Antibody substitutions at the surface of a ChrB domain protein

The surface this antibody Fv covers is a patch of helices and adjoining loops on a bacterial ChrB C-terminal domain-containing protein. All structures and binding changes here are computed, not measured.

Target: MKWITRERPKVDRIACPWLILRFIDCDAEFLYVPGDDVMRIAAQQRATPYDVPGVELGHHGELCSFDAFVRKYRLADPAVHRLAQIVRGADTGCLHLAPESAGLYAVSVGMSRTFADDHEQLRHGLVLYDALYAWCESGVRS

Starting antibody: VH: QVQLVQSGAEVKKPGASVKVSCKAFGYLSPAAKIHWVRQAPGQGLEWVGWIRLSDGNTNYAQKFQGRVTMTRDTSISTAYMELSRLRSDDTAVYYCARLVLNELSSGIWGQGTMVTVSS VL: DIQMTQSPSSVSASVGDRVTIACRASESVRMFVNWYQQRPGKAPQLLIYAAEYLDSGVPSRFSGSGSGTDFTLTINSLQPEDFATYYCQQYNRSTHTFGGGTKLEIK

In silico complex, binder last:
Amino acid sequence: MKWITRERPKVDRIACPWLILRFIDCDAEFLYVPGDDVMRIAAQQRATPYDVPGVELGHHGELCSFDAFVRKYRLADPAVHRLAQIVRGADTGCLHLAPESAGLYAVSVGMSRTFADDHEQLRHGLVLYDALYAWCESGVRS
Amino acid sequence: QVQLVQSGAEVKKPGASVKVSCKAFGYLSPAAKIHWVRQAPGQGLEWVGWIRLSDGNTNYAQKFQGRVTMTRDTSISTAYMELSRLRSDDTAVYYCARLVLNELSSGIWGQGTMVTVSS
Amino acid sequence: DIQMTQSPSSVSASVGDRVTIACRASESVRMFVNWYQQRPGKAPQLLIYAAEYLDSGVPSRFSGSGSGTDFTLTINSLQPEDFATYYCQQYNRSTHTFGGGTKLEIK
């Protein structure tokens, strides 16, 4: 399936592709486009929009787009649920939500600044989230 | 649909080791873990540990730390559990299983492998 | 390790009855409890995951509920094929733990 969101990702728009590739659709294809073009190109390309205003797989209340994926797909993995709290803290600016949230925010901003190409940022972000998931698996309490 | 097929029954003497295989047929996501669970005759289920096939990362029950080693061979989609320094109370059926990751996947169990430890 | 205390250890019931099996964790496991059915001589089969979700193909007469430390499996309108042993399992922590099992016997 094709997935589409706004260009220049930081937190949610890298975390969600990781979640999709590892838990939802291993054959996922990702598009990053200017924000004003997301819904038009989504219709044209038959892509599912995420992390844009007004979509199901977006922010809802105090929850980020990562949380929306966890709920919709009934992800029953305890480490995914711990990771969701970390991502929410980093993505929504609630940096005290988990001890890791401030670090994830800092690294995510740094990666966005390091990689002008959003797909290159995503490639490196997959390694980051694999490592953070493994950390969550180690039995750290949430 | 995924299927898990295990190696055949084993008879071992105390002090020996046993290595049980679990071959996956069908797709497993990169995040998938193969769990090992044993059941002694007339007893309940006991979790041994898991291995993630994509990277070989493992997690073992404390009771088995130092005696169990889980490995995998991704070229043939196979997980292995090796239990060393066997004793008579290790006699059990050993199952491999994939647990549910999301509503798009089902829990799958292998058929079980009987391991008998007797002198 | 988190202890899972399952009750009753056995229950005898008639076809059509409603049966409830309880499982208590020694500390909070949030929603991360599975329920399994094991028929004699067979591998276990997943019934319920994350306390309340039915696995694919499980009849709707099965339901799960609970969070934190107290969990239940309910079988509505018991059928002859429901003769089996039932296990709960927590998977909230790095190590997993099964309950002791409940043997369900059909009168």

H: and L: mark the heavy and light chains, and unprefixed residues are the target's. Numbering is sequential along each chain. Each mutant is compared with the parent sequence, the best design so far.

What follows from L to R at position H:101, R to P at L:30 and Y to P at L:49? H:L101 grazes R74, L75 and A76, L:R30 lies near the like-charged R82, and L:Y49 rests on A76. The mutant is predicted to diminish binding and cannot be placed reliably. The prolines may distort the backbone, but no substitution is tested alone.

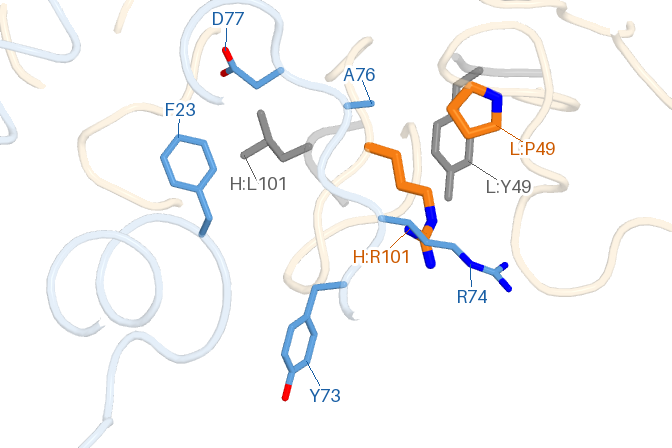
L to R at H:101 and Y to P at L:49 near R74 and A76, with old side chains gray, new ones orange and target residues blue. Throughout, dashed lines are the polar contacts of just the one model drawn; only those that persist from model to model count as bonds in the text.

How about K to L at position H:33, L to V at H:101 and Y to D at L:53? H:K33 forms a salt bridge with E137, H:L101 skims the R74 loop, and L:Y53 lies against R74. By the model, this mutant is far less likely to bind. Its pose is uncertain, though losing the salt bridge plausibly contributes.

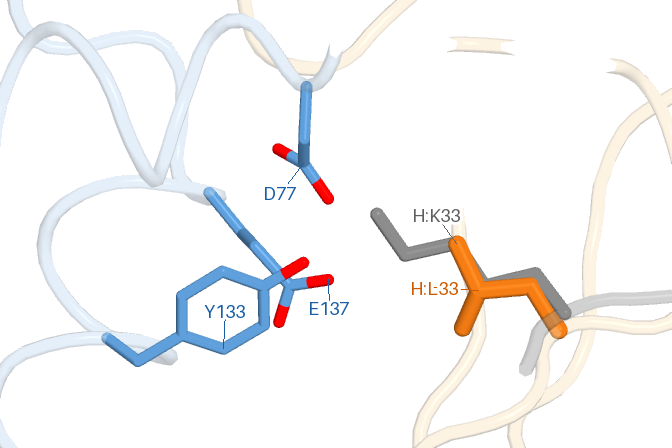
K to L at H:33, overlaid on the parent pose near Y133 and E137.

What do Y to A at position L:53, Y to G at L:91 and N to Q at L:92 do? L:Y53 contacts R74, L:Y91 touches P78 and hydrogen-bonds to the A76 backbone, and the L:N92 backbone bonds to R82. They are expected to reduce affinity sharply. No dependable pose emerges, perhaps because two aromatic rings disappear together.

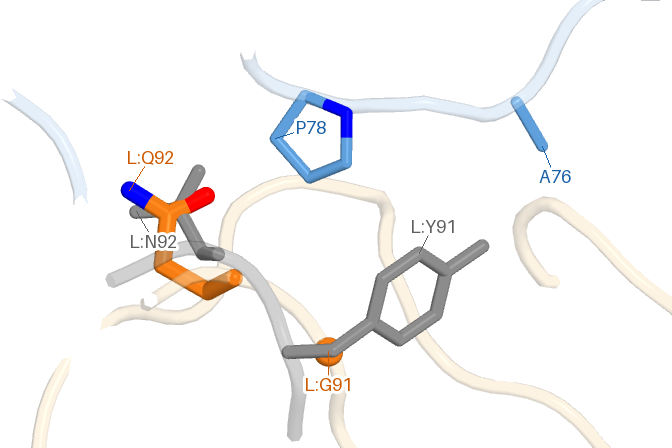
Y to G at L:91 and N to Q at L:92 beside A76 and P78.

Does F to I at position L:32 matter, where the ring sits against P78 and H81? The mutant is far inferior by the score. Its placement is unclear, but a smaller, branched side chain probably cannot cover this surface as a flat ring does.

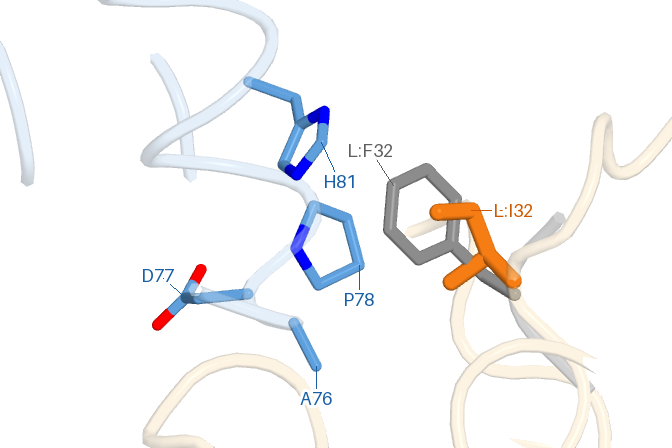
F to I at L:32, overlaid on the parent pose near P78 and H81.

What about N to V at position H:102, whose asparagine hydrogen-bonds to the F23 backbone and touches L75? This is predicted to diminish binding greatly, with no trustworthy pose. Valine's side chain cannot form hydrogen bonds, which likely explains the loss.

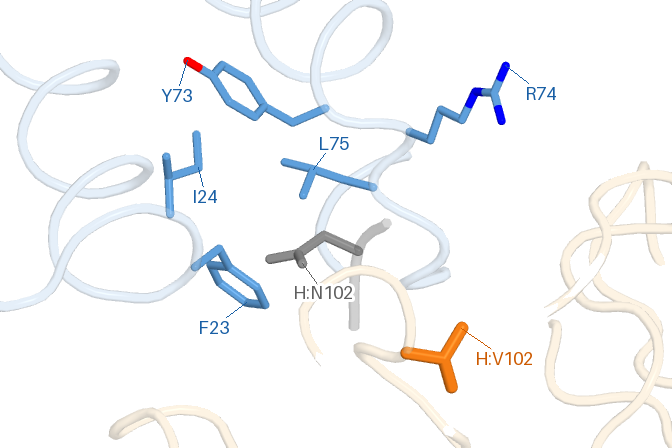
N to V at H:102, overlaid on the parent pose near F23 and L75.

How does E to I at position H:103 fare? The glutamate lies against Y73 and R74, with a backbone hydrogen bond to the first and a salt bridge to the second. The substitution is expected to enhance affinity greatly and enters the parent sequence. Isoleucine keeps everything but the salt bridge, and H:L104 gains contact with I24. Nonpolar packing seems worth more here than a charge pair, which must shed water to form.

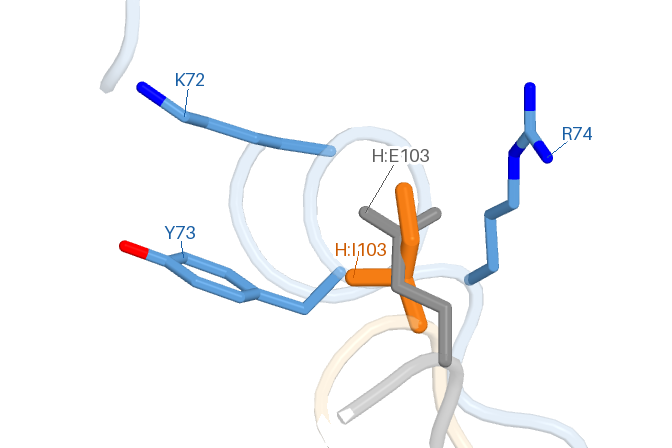
E to I at H:103 beside K72, Y73 and R74.

What comes of P to Y at position H:30, where proline leans on R22? It is predicted to boost binding and is carried forward. Tyrosine also leans on R22, so the contacts offer no clear explanation.

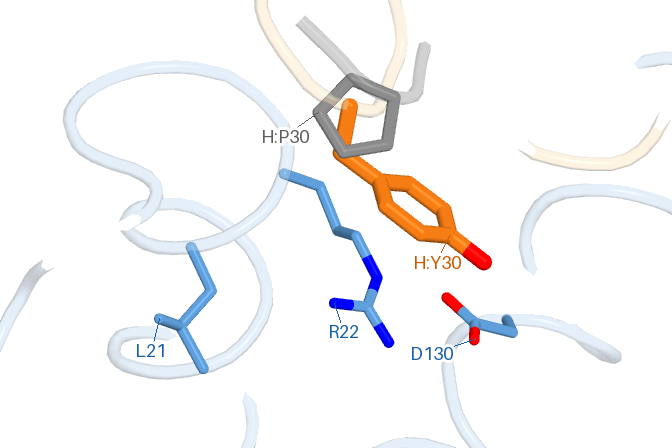
P to Y at H:30 near L21, R22 and D130.

What happens with F to W at position L:32, A to V at L:50 and N to W at L:92? L:F32 covers A76, P78 and H81, while L:A50 brushes A76 and L:N92 brushes P78. Predicted binding is about level, so the parent sequence stays. L:W32 adds D77, L:V50 presses on A76, and L:W92 engages P78 and R82. However, the L:Y91 hydrogen bond and the packing of L:M31 on H81 and H:L104 on I24 vanish, possibly cancelling the gains.

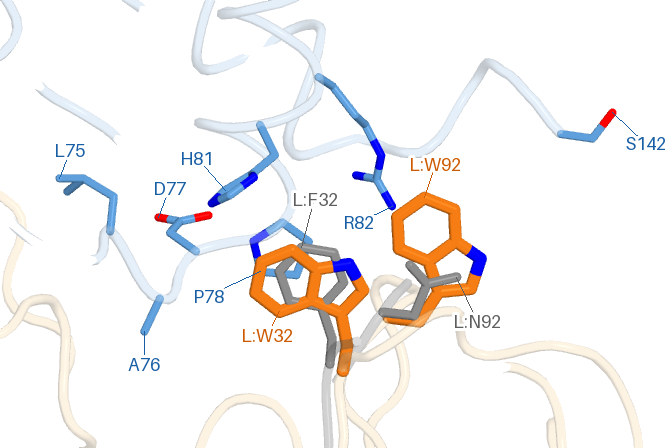
F to W at L:32 and N to W at L:92 near P78, H81 and R82.

And K to H at position H:33, I to D at H:103 and Y to I at L:91? H:K33 pairs with E137, H:I103 meets Y73 and R74, and L:Y91 bonds to A76 and touches P78. The mutant is far inferior by the score. H:D103 restores the R74 salt bridge, but H:H33 only hydrogen-bonds to E137 and L:I91 loses the A76 bond. Any could contribute, and the result fits an acid being less suitable at H:103.

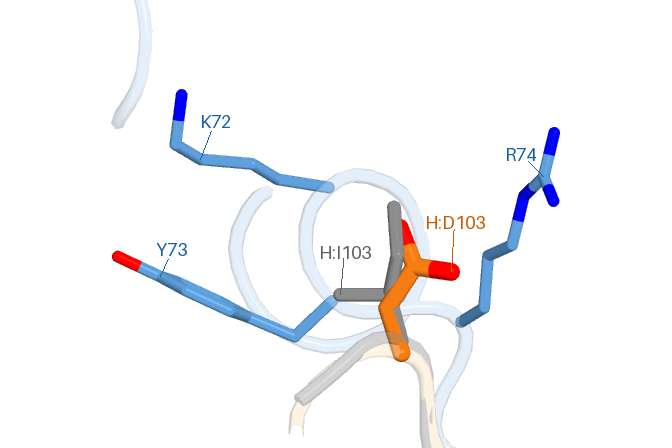
I to D at H:103 beside Y73 and R74.

What is the effect of Y to D at position H:30, A to N at H:31 and R to I at H:52? H:Y30 touches R22, H:A31 touches F23 and shares a backbone hydrogen bond with R22, and H:R52 pairs with E137. The model makes binding far less likely and settles on no pose. Crowding at H:31 or the missing salt bridge could be responsible.

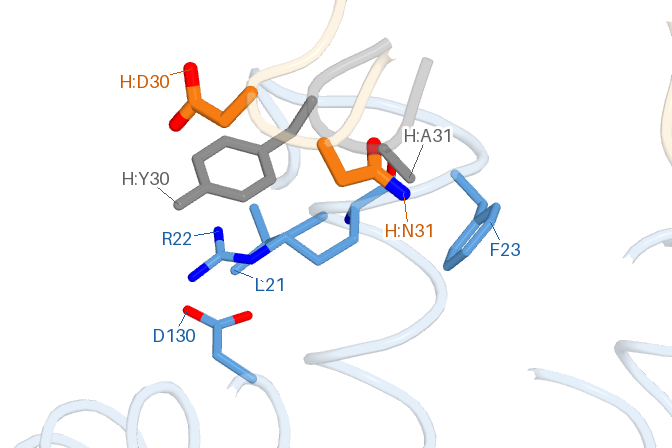
Y to D at H:30 and A to N at H:31, overlaid on the parent pose near R22 and F23.

How do S to L at position H:29, Y to P at H:30 and T to P at L:95 perform? H:S29 touches F23, H:Y30 touches R22, and L:T95 has no lasting target contact. The mutant is superior by the score and becomes the parent sequence. H:L29 spans F23, I24 and D25, H:P30 meets R22 and C26, and L:P95 stays clear. H:N57, H:T58 and H:N59 now engage R141, although the third heavy-chain loop sheds some contacts. Since tyrosine earlier outscored proline at H:30, the gain may come from leucine's broader packing or from loop shaping by L:P95.

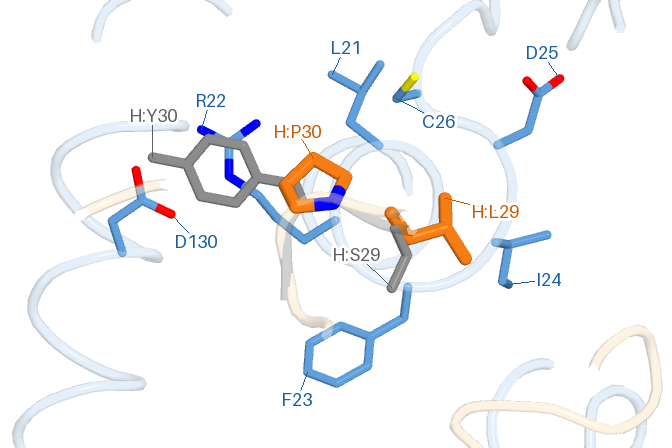
S to L at H:29 and Y to P at H:30 beside R22, F23, I24, D25 and C26.

What does N to M at position L:92 change, where asparagine lightly touches P78 and V140? Expected affinity is essentially unchanged, and the substitution is not kept. Methionine makes the same glancing contacts, suggesting a peripheral side chain.

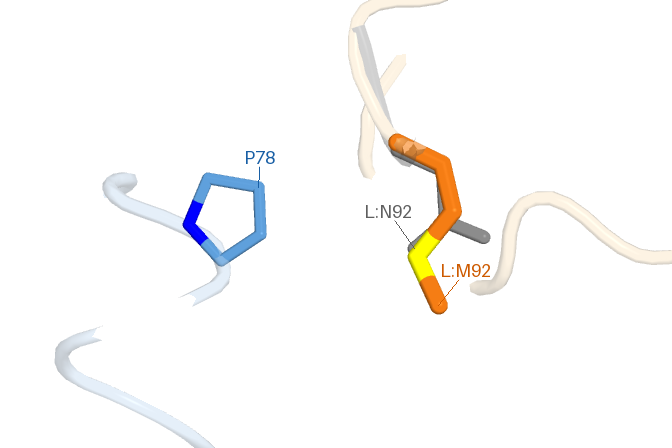
N to M at L:92 near P78.

What results from R to E at position L:30, whose arginine now just grazes P78? By the model, binding is about as likely as before, so the parent sequence stands. Glutamate makes no persistent contact. L:N92 gains hydrogen bonds to R82 while the heavy chain releases R141, perhaps an even trade.

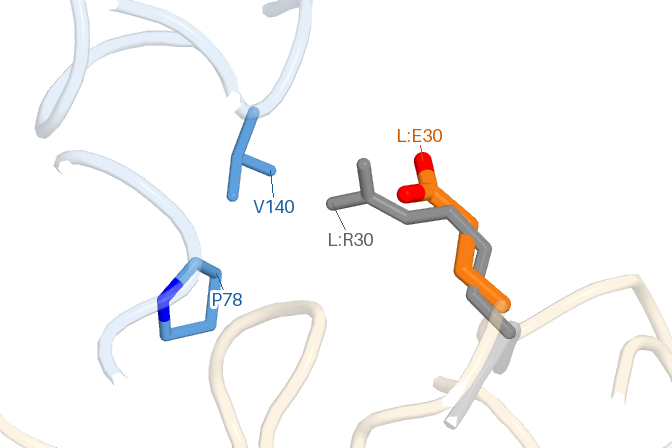
R to E at L:30, shown with P78 and V140.

What about P to L at position H:30, Y to D at L:53 and S to K at L:94? H:P30 meets R22 and C26, L:Y53 rests on R74, and L:S94 touches R141 and shares a backbone hydrogen bond with V140. These are predicted to diminish binding steeply. H:L30 retains only R22, L:D53 scarcely reaches R74, L:K94 disengages, and the heavy chain loses R141. The damage is probably spread across several sites.

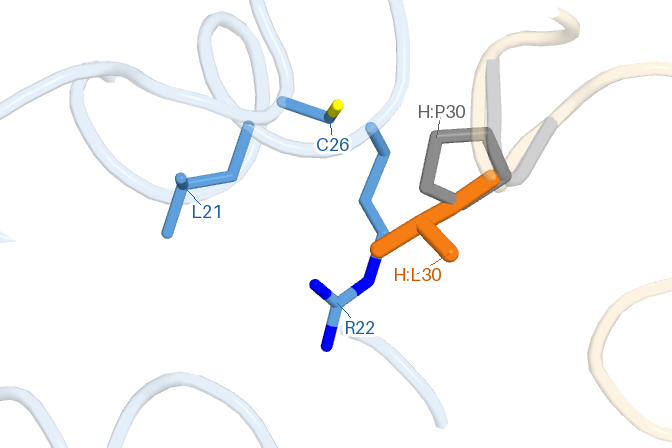
P to L at H:30 near L21, R22 and C26.

The best design, far superior to the start by the score, carries S to L at H:29, E to I at H:103 and T to P at L:95: VH: QVQLVQSGAEVKKPGASVKVSCKAFGYLLPAAKIHWVRQAPGQGLEWVGWIRLSDGNTNYAQKFQGRVTMTRDTSISTAYMELSRLRSDDTAVYYCARLVLNILSSGIWGQGTMVTVSS VL: DIQMTQSPSSVSASVGDRVTIACRASESVRMFVNWYQQRPGKAPQLLIYAAEYLDSGVPSRFSGSGSGTDFTLTINSLQPEDFATYYCQQYNRSPHTFGGGTKLEIK

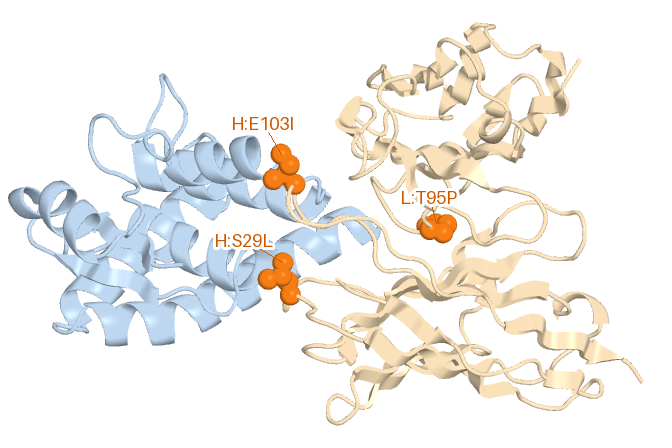
The final complex, with the target pale blue, the antibody pale orange and side chains that differ from the start as orange spheres.

Against this target, the predictions favor a nonpolar side chain at H:103 over Y73 and R74, a hydrogen-bonding asparagine at H:102 for the F23 backbone, and an aromatic ring at L:32 over P78 and H81. Less directly, combined substitutions support leucine at H:29, a small residue at H:31, positive charges at H:33 and H:52 facing E137, tyrosines at L:49, L:53 and L:91 along the stretch from R74 to P78, and serine at L:94 beside V140. Position H:30 accommodates proline or tyrosine, and L:30 and L:92 appear tolerant. The predictions argue against placing an acid at H:103, stripping the light chain of its aromatic contacts, or replacing the polar partners of F23 and E137 with nonpolar side chains.